How does an antibody grip a surface crowded with charges of both signs? The site considered here, on a DNA-binding XRE family transcriptional regulator from Actinomycetes, is largely helical and rich in arginine, lysine and glutamate. Burying such groups costs them their water, which a binder must repay with salt bridges, hydrogen bonds and close packing.

Target sequence: MTFGDRMREYRDHRGWSLGDLARATHYSRGHLSNVENGRKTPTEELVRACDRALRAKGELIGAFEARP

Starting antibody Fv: VH: QVQLLESGGKLVKPGGSLRLSCAASGFTFNRDDQIWIRQAPGKGLEWISYIGSLDDIKIYADSLMGRFTISRDNAKNSLYLQMNSLRTEDTAVYYCARESVKRSSESGEPQFESHWGQGTLVTVSS VL: DIVMTQSPLSLPVTPGEPASISCRSSQSLSEGETFSAIEWYLQKPGQSPQLLIYLGWLRASGVPDRFSGSGSGTDFTLKISRVEAEDAGVYYCMQDYNSTHTFGGGTKVEIK

In silico complex, binder last:
């Protein structure tokens, strides 16, 4: 399961659109879409912002750090 | 050591206003989510307000009807709750709490933490 | 708001016996099998609440492994495999699904 797949899973669980996540994290919707779909590697800062905004309690940070 | 201390609770008449404070030590205040929770005497817990590390994220329970405002002052390492148009049903012990993700010293993995203060009593009565 | 309904309201337990506390939500807190947007708290007599379980089943730091969370959809359970005297207090579930959180009404665990 890719990081983008995990991020989308947490976003879907919260019932959030990419637009909702963009507003909460101050990243563009396009940037977040590229991260979710594996077209762009997320920065640590983006991962931490998404983890907080989606209330993932460190699980997205852990998924990012476990990447091959 | 994380420590949170609420203050400002007192007796207030209905319709009045009151500002609660929460002083924090032992952590980087501006990187954590801060929360107000209350508990009416003999009753359960009620989540009331949240402020995230991102300046634009302030969330309130719908039951407050816009009467309360959460804020923080990172320079003073303090969290605030401004309460207006107080009602008798607002009588409660008010807790502040801090939520963070820190790295476990044991495993090195991210670990969610939640720390609560001891509470301050607000009484709204004629 | 999502309504969280706890049962039982009171649970007397003999030390060494298991205990089970139920929480039911008015809408699903789970999608898929990764986690549930529910936390469990314990408030011991005269103390502030403390976190036990988050994301449905993850134990908070320092919480003994006799505490476990389970469930999905709208039905969630906190289990204590062997109750100890120090476990007495009021247990609350809290939904963390949307940005406005709600607690359950509480379950008072008493040691007989």
């Amino acid at each position: 399961m890719t990081f983008g797949d995990r991020m989308r899973e947490y976003r879907d669980h919260r019932g959030w659109s990419l637009g909702d996540l963009a507003r909460a994290t101050h990243y563009s919707r396009g940037h977040l879409s590229n991260v979710e779909n594996g077209r762009k590697t997320p920065t640590e800062e983006l991962v931490r912002a998404c983890d907080r905004a989606l209330r993932a309690k460190g699980e997205l940070i852990g998924a990012f750090e476990a990447r091959p | 050591q994380v420590q949170l201390l609420e203050s400002g609770g007192k007796l207030v008449k209905p319709g009045g206003s009151l500002r609660l404070s929460c002083a924090a030590s032992g952590f980087t205040f501006n990187r954590d989510d801060q929360i107000w929770i209350r508990q009416a005497p003999g009753k359960g817990l009620e989540w009331i307000s949240y402020i995230g590390s991102l300046d634009d994220i302030k969330i309130y329970a719908d039951s407050l009807m816009g009467r309360f405002t959460i804020s923080r002052d990172n320079a003073k390492n303090s969290l605030y709750l401004q309460m207006n148009s107080l009602r008798t049903e607002d009588t409660a012990v008010y807790y502040c709490a801090r939520e963070s993700v820190k790295r476990s010293s044991e495993s090195g993995e991210p670990q969610f933490e939640s720390h609560w203060g001891q509470g301050t009593l607000v009484t709204v009565s004629s | 708001d999502i309504v969280m309904t706890q049962s039982p309201l009171s649970l007397p337990v003999t030390p060494g016996e298991p205990a089970s506390i139920s929480c039911r939500s008015s809408q699903s807190l789970s999608e898929g099998e990764t986690f549930s947007a529910i936390e469990w708290y314990l408030q011991k007599p005269g103390q502030s609440p403390q976190l036990l379980i988050y994301l449905g089943w993850l134990r908070a730091s320092g919480v003994p492994d006799r505490f476990s969370g389970s469930g999905s959809g709208t039905d969630f359970t906190l289990k204590i495999s062997r109750v100890e005297a120090e476990d007495a207090g009021v247990y609350y579930c809290m939904q963390d699904y949307n940005s406005t959180h709600t607690f359950g009404g509480g379950t008072k665990v008493e040691i007989k």

All structures and binding effects here are computed, and only experiment could confirm them. H: and L: mark the binder's heavy and light chains, each numbered sequentially, and unprefixed residues belong to the target. Each mutant is compared with the template, the best design so far.

At the start, H:Glu99, L:Glu39 and L:Asp96 form salt bridges with Lys57, while H:Val101, H:Phe112, L:Tyr54 and L:Leu55 pack against it. CDR-L1 lies along Glu9, Tyr10 and His13.

## Mutant 1: H:54 and L:35

In this binder, asparagine in place of H:Leu54 with tyrosine in place of L:Phe35 is predicted to leave binding about the same. The leucine grazes Arg52, and the phenylalanine packs on Tyr10 and His13. Their replacements hydrogen-bond to the Arg14 backbone and Arg39, respectively, but in a different pose, so this is no simple local exchange. The template stays.

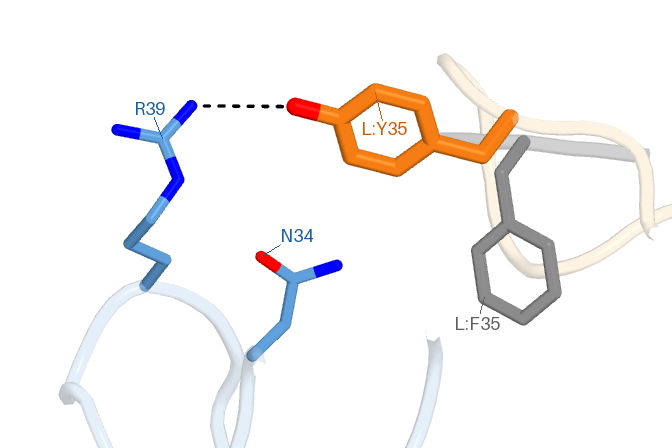
Tyrosine in place of L:Phe35 (old side chain gray, new orange), with target Asn34 and Arg39 in blue and the old binder laid onto the new pose. Here and below, any dashes link polar atoms that lie close in one sampled model; the text counts only contacts that most of the models share.

## Mutant 2: H:99 and H:112

For aspartate in place of both H:Glu99 and H:Phe112, the computed effect on binding is strongly unfavorable. These CDR-H3 residues give Lys57 a salt bridge and a packing surface, and the mutant has no reliable pose. A shorter acid may not reach the lysine, and a charge is a poor substitute for a ring. Both changes are discarded.

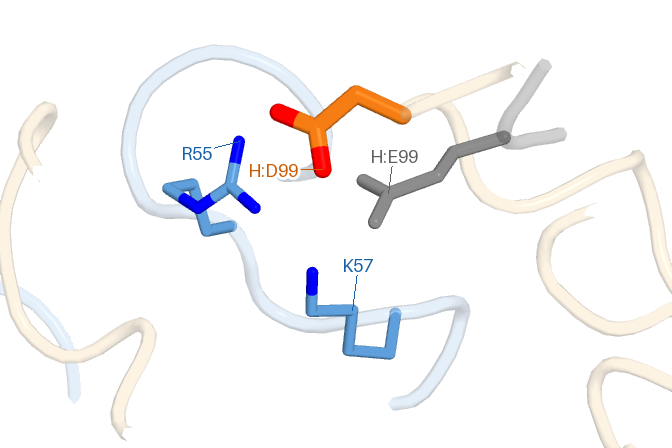
Aspartate in place of H:Glu99, laid onto the earlier pose, with Arg55 and Lys57.

## Mutant 3: H:54 and H:57

When valine is introduced in place of both H:Leu54 and H:Ile57, predicted binding is essentially unchanged. In CDR-H2, position 54 only brushes Arg52 before and after, and position 57 has no lasting contact. Trimming these side chains apparently costs little, and the template stands.

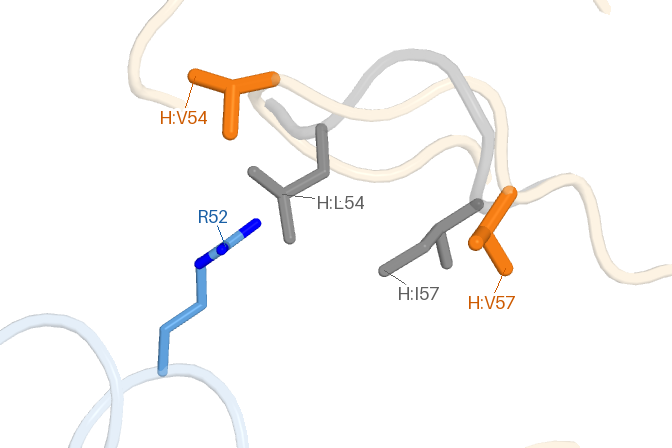
Valines in place of H:Leu54 and H:Ile57, with Arg52, the old binder laid onto the new pose.

## Mutant 4: H:55 and L:58

Asparagine in place of H:Asp55 with arginine in place of L:Leu58 is expected to boost binding. The aspartate has no stable partner, whereas the amide, a hydrogen-bond donor, bonds to the Ala24 backbone and packs on His26. In CDR-L2, arginine keeps leucine's packing on Glu59 and adds a salt bridge. Either could explain the gain, and both enter the template.

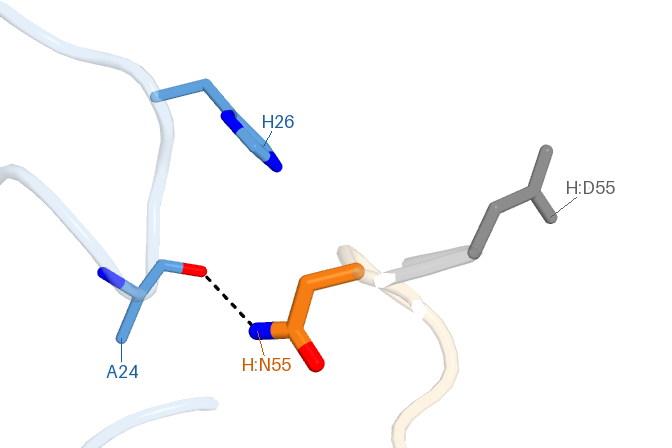
Asparagine in place of H:Asp55, with Ala24 and His26.

## Mutant 5: L:34 and L:97

For valine in place of L:Thr34 with leucine in place of L:Tyr97, the predicted effect is favorable. In the current template the threonine holds no steady contact, and valine just reaches Tyr10. In CDR-L3, a backbone hydrogen bond to Arg55 gives way to packing on His13. Nonpolar groups may suit these neighboring rings, and the pair is kept.

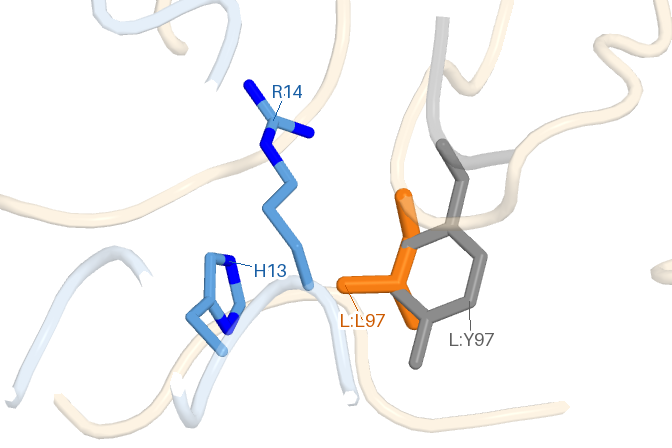
Leucine in place of L:Tyr97, with His13 and Arg14.

## Mutant 6: L:31 and L:101

When serine is introduced in place of both L:Glu31 and L:His101, modelled binding improves. The glutamate has no steady partner by this stage, while the smaller serine settles against His13. Position 101 gives up a faint contact with Arg55. Shedding an unpaired charge may help, though the changes are not tested separately. Both carry forward.

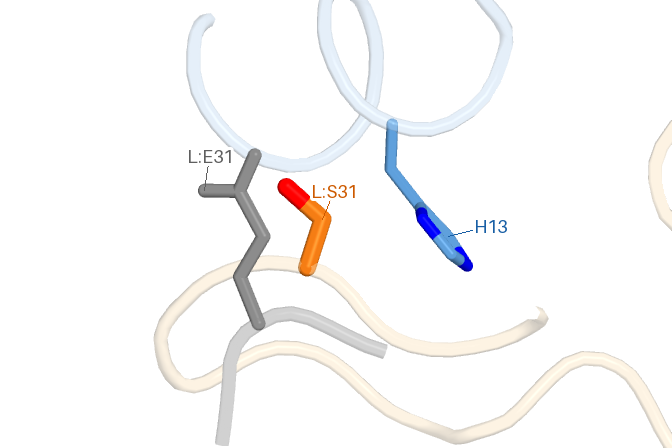
Serine in place of L:Glu31, with His13.

## Mutant 7: L:55 and L:97

Asparagine in place of L:Leu55 with phenylalanine in place of L:Leu97 is predicted to reduce binding sharply. L:Leu55 packs on Lys57 and Glu59; asparagine keeps the former contact and hydrogen-bonds to Glu59 and the Ala56 backbone. Phenylalanine still packs on His13. However, H:Asn55 loses its bond to Ala24, and L:Ser31 leaves His13. New hydrogen bonds may not repay a disturbed fit, and the template is retained.

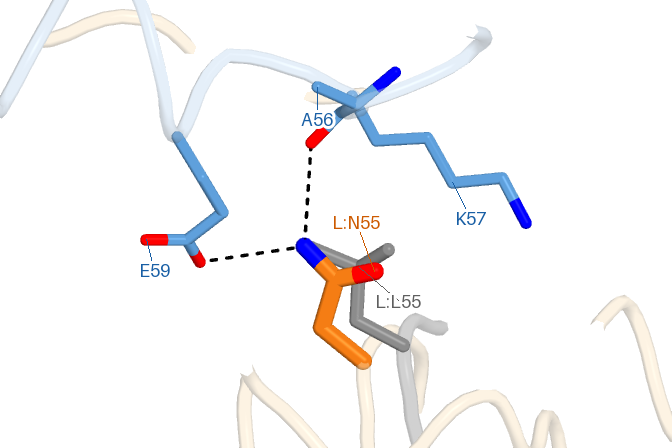
Asparagine in place of L:Leu55, with Ala56, Lys57 and Glu59.

## Mutant 8: H:50 and L:58

For lysine in place of H:Tyr50 with alanine in place of L:Arg58, the expected effect is very unfavorable. Where tyrosine lightly touches Arg55, lysine brings a like charge close, and alanine forfeits the salt bridge to Glu59. H:Ser53 also loses its hydrogen bond to Arg52. Both changes plausibly hurt, and neither is kept.

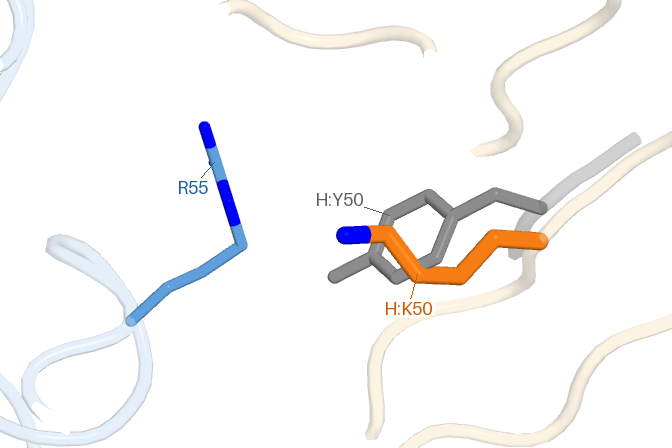
Lysine in place of H:Tyr50, with Arg55.

## Mutant 9: H:33 and H:101

When serine in place of H:Asp33 and leucine in place of H:Val101 are introduced, computed binding is greatly weakened. In the template, the CDR-H1 aspartate skims Arg52 and the valine packs on Lys57 and Gly58. The mutant has no dependable pose, so crowding by leucine or loss of the acid remains conjecture. The template stays.

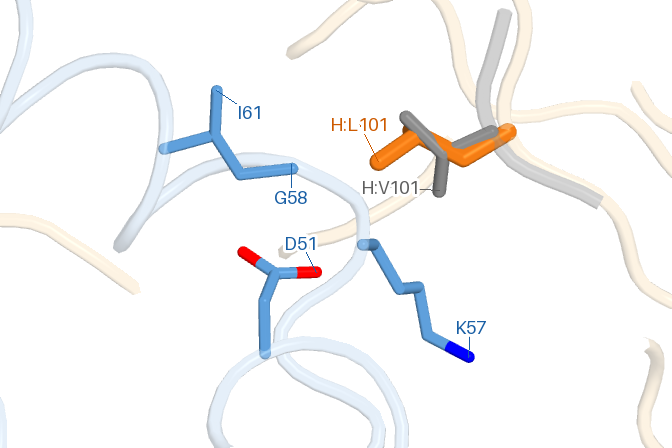
Leucine in place of H:Val101, with Asp51, Lys57, Gly58 and Ile61.

## Mutant 10: H:33 and L:32

Serine in place of H:Asp33, now with lysine in place of L:Gly32, is predicted to reduce binding severely. Position 32 only grazes Glu9 either way. Position 33 loses its light contact with Arg52, and the H:Ser53 hydrogen bond to that arginine disappears. Recurring in another poor mutant, the serine comes under suspicion, although it is never tested alone. This pair is dropped.

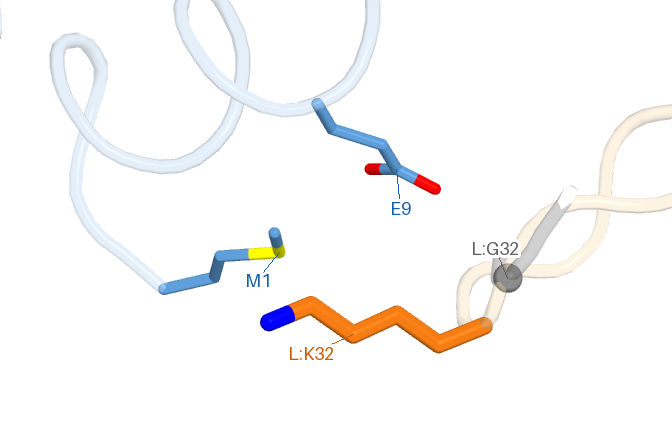
Lysine in place of L:Gly32, with Met1 and Glu9.

## Mutant 11: L:33 and L:97

For serine in place of L:Glu33 with arginine in place of L:Leu97, the modelled effect is about neutral. Serine gives up faint contacts with Arg6 and Glu9. Arginine preserves the His13 packing and the backbone bond to Arg14, and adds hydrogen bonding to His13, while H:Arg31 loses its backbone bond to Arg52. Gains and losses may cancel, and the template stands.

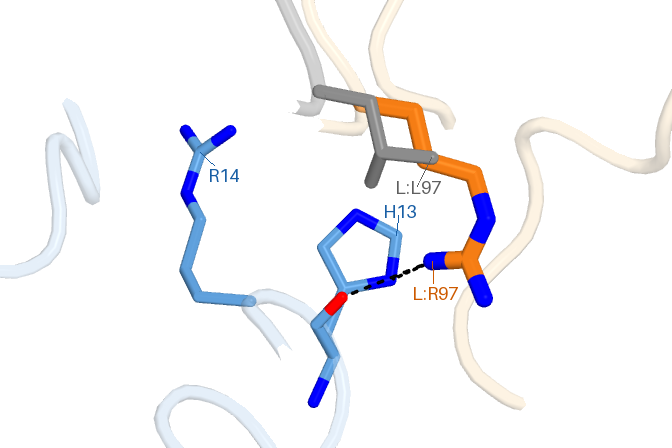
Arginine in place of L:Leu97, with His13 and Arg14.

## Mutant 12: L:35

When serine alone is introduced in place of L:Phe35, predicted binding improves. Phenylalanine packs on Tyr10, His13, Arg14 and Ala56, with a backbone bond to His13. Serine instead hydrogen-bonds to Glu59 through both backbone and side chain. A small donor apparently serves better here than broad aromatic packing, and it joins the template.

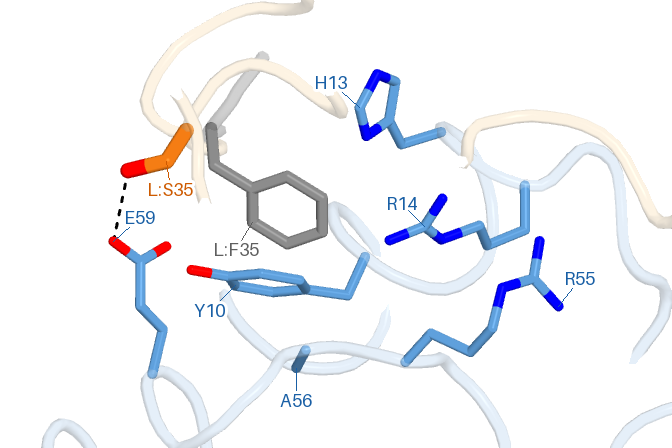
Serine in place of L:Phe35, with Tyr10, His13, Arg14, Arg55, Ala56 and Glu59.

## Mutant 13: L:96

Serine in place of L:Asp96 is not expected to alter binding appreciably. The salt bridges to Arg55 and Lys57 go, but serine hydrogen-bonds to Lys57 and keeps the backbone bond to Arg14, while L:Glu39 gains packing on the lysine. This charge seems dispensable, perhaps because other acids lie nearby. The template keeps aspartate.

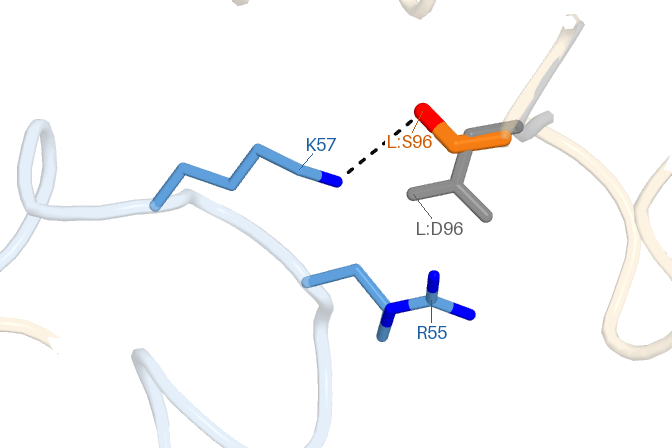
Serine in place of L:Asp96, with Arg55 and Lys57.

## Mutant 14: H:101 and L:97

For aspartate in place of H:Val101 with glutamine in place of L:Leu97, the computed effect is strongly unfavorable. Their packing on Lys57, Gly58 and His13 is lost as the binder adopts another pose. Aspartate now meets Arg11 and Leu18, and glutamine brushes His26, Tyr27 and Ser28. A new salt bridge apparently cannot make up for the original packing, and both changes are rejected.

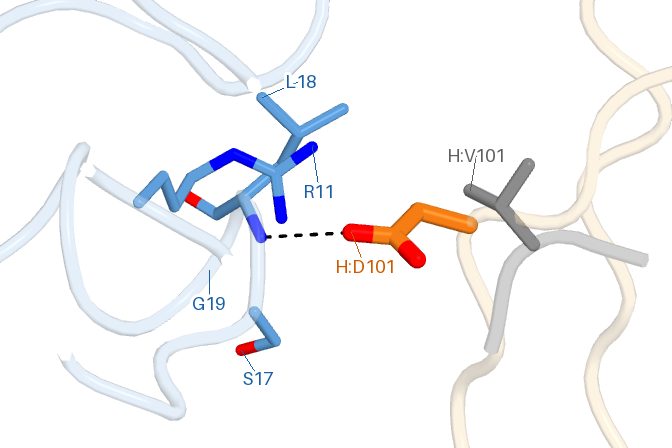
Aspartate in place of H:Val101, with Arg11, Ser17, Leu18 and Gly19, the old binder laid onto the new pose.

## Mutant 15: H:103 and L:57

When tyrosine in place of H:Arg103 and asparagine in place of L:Trp57 are introduced, predicted binding is weakened. Tyrosine packs on Ile61 and Glu65 and hydrogen-bonds to the latter, but cannot reproduce arginine's salt bridge with it. Asparagine loses tryptophan's slight contact with Glu59. The missing charge pair is a plausible cause, and the template stays.

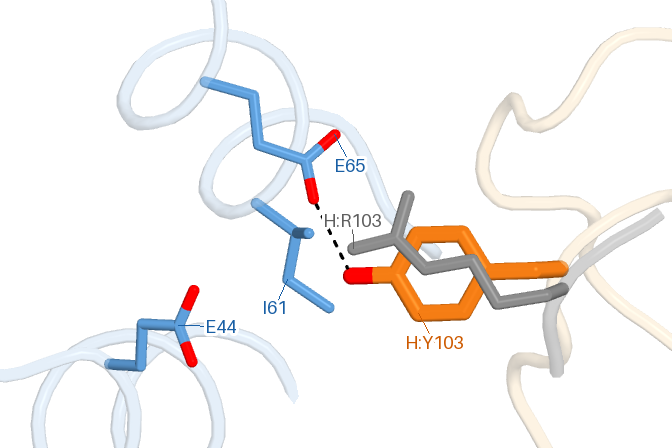
Tyrosine in place of H:Arg103, with Glu44, Ile61 and Glu65.

## Mutant 16: L:32 and L:33

Lysine in place of L:Gly32 with asparagine in place of L:Glu33 is predicted to boost binding. Lysine only edges up to Glu9, which glycine does not steadily contact. Asparagine keeps the backbone bond to Arg6 and adds packing and a hydrogen bond to Glu9. A less acidic loop probably suits that glutamate, and both changes are kept. The tolerance of lysine here also strengthens the suspicion of H:Ser33 in mutant 10.

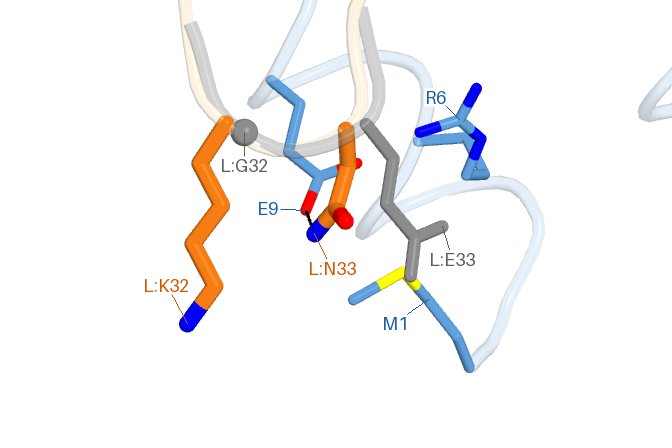
Asparagine in place of L:Glu33 and lysine in place of L:Gly32, with Met1, Arg6 and Glu9.

## What the target asks of a binder

Mutant 16 is the best design overall, with a confidently modelled interface and far better predicted binding than the start. It carries H:Asn55, L:Ser31, L:Lys32, L:Asn33, L:Val34, L:Ser35, L:Arg58, L:Leu97 and L:Ser101.

Final design: VH: QVQLLESGGKLVKPGGSLRLSCAASGFTFNRDDQIWIRQAPGKGLEWISYIGSLNDIKIYADSLMGRFTISRDNAKNSLYLQMNSLRTEDTAVYYCARESVKRSSESGEPQFESHWGQGTLVTVSS VL: DIVMTQSPLSLPVTPGEPASISCRSSQSLSSKNVSSAIEWYLQKPGQSPQLLIYLGWRRASGVPDRFSGSGSGTDFTLKISRVEAEDAGVYYCMQDLNSTSTFGGGTKVEIK

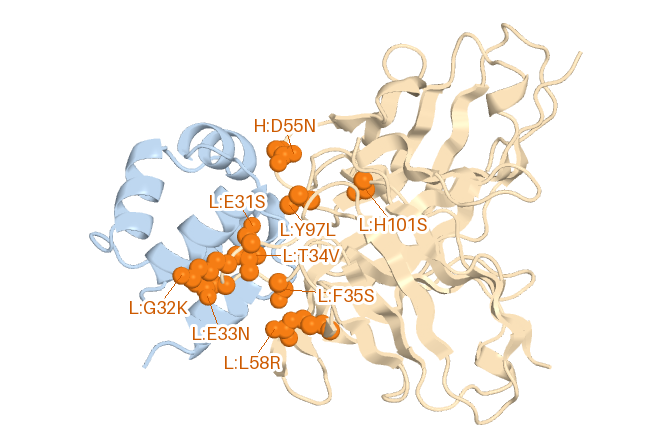
The final complex, target pale blue and binder pale orange, with side chains that differ from the start as orange spheres.

The predictions favor nonpolar packing around Lys57 and Gly58, from H:Val101, H:Pro110, H:Phe112, L:Tyr54 and L:Leu55, with an acid such as L:Glu39 nearby. They favor donors or positive charges facing the glutamates: L:Asn33 for Glu9, L:Ser35 and L:Arg58 for Glu59, and H:Arg103 for Glu65. His13 suits the modest side chains of L:Ser31, L:Val34 and L:Leu97. In the heavy chain, H:Asp33 and H:Ser53 engage Arg52, and the H:Asn55 amide meets the Ala24 backbone.

The predictions argue against acids replacing the CDR-H3 packing residues, a positive charge at H:50 beside Arg55, and removal of H:Asp33 or either glutamate-pairing arginine. These warnings come from paired changes, so each is provisional. The single changes show that visible contacts can mislead: by prediction, the salt bridges of L:Asp96 are dispensable, and the extensive packing of L:Phe35 is better traded for a serine.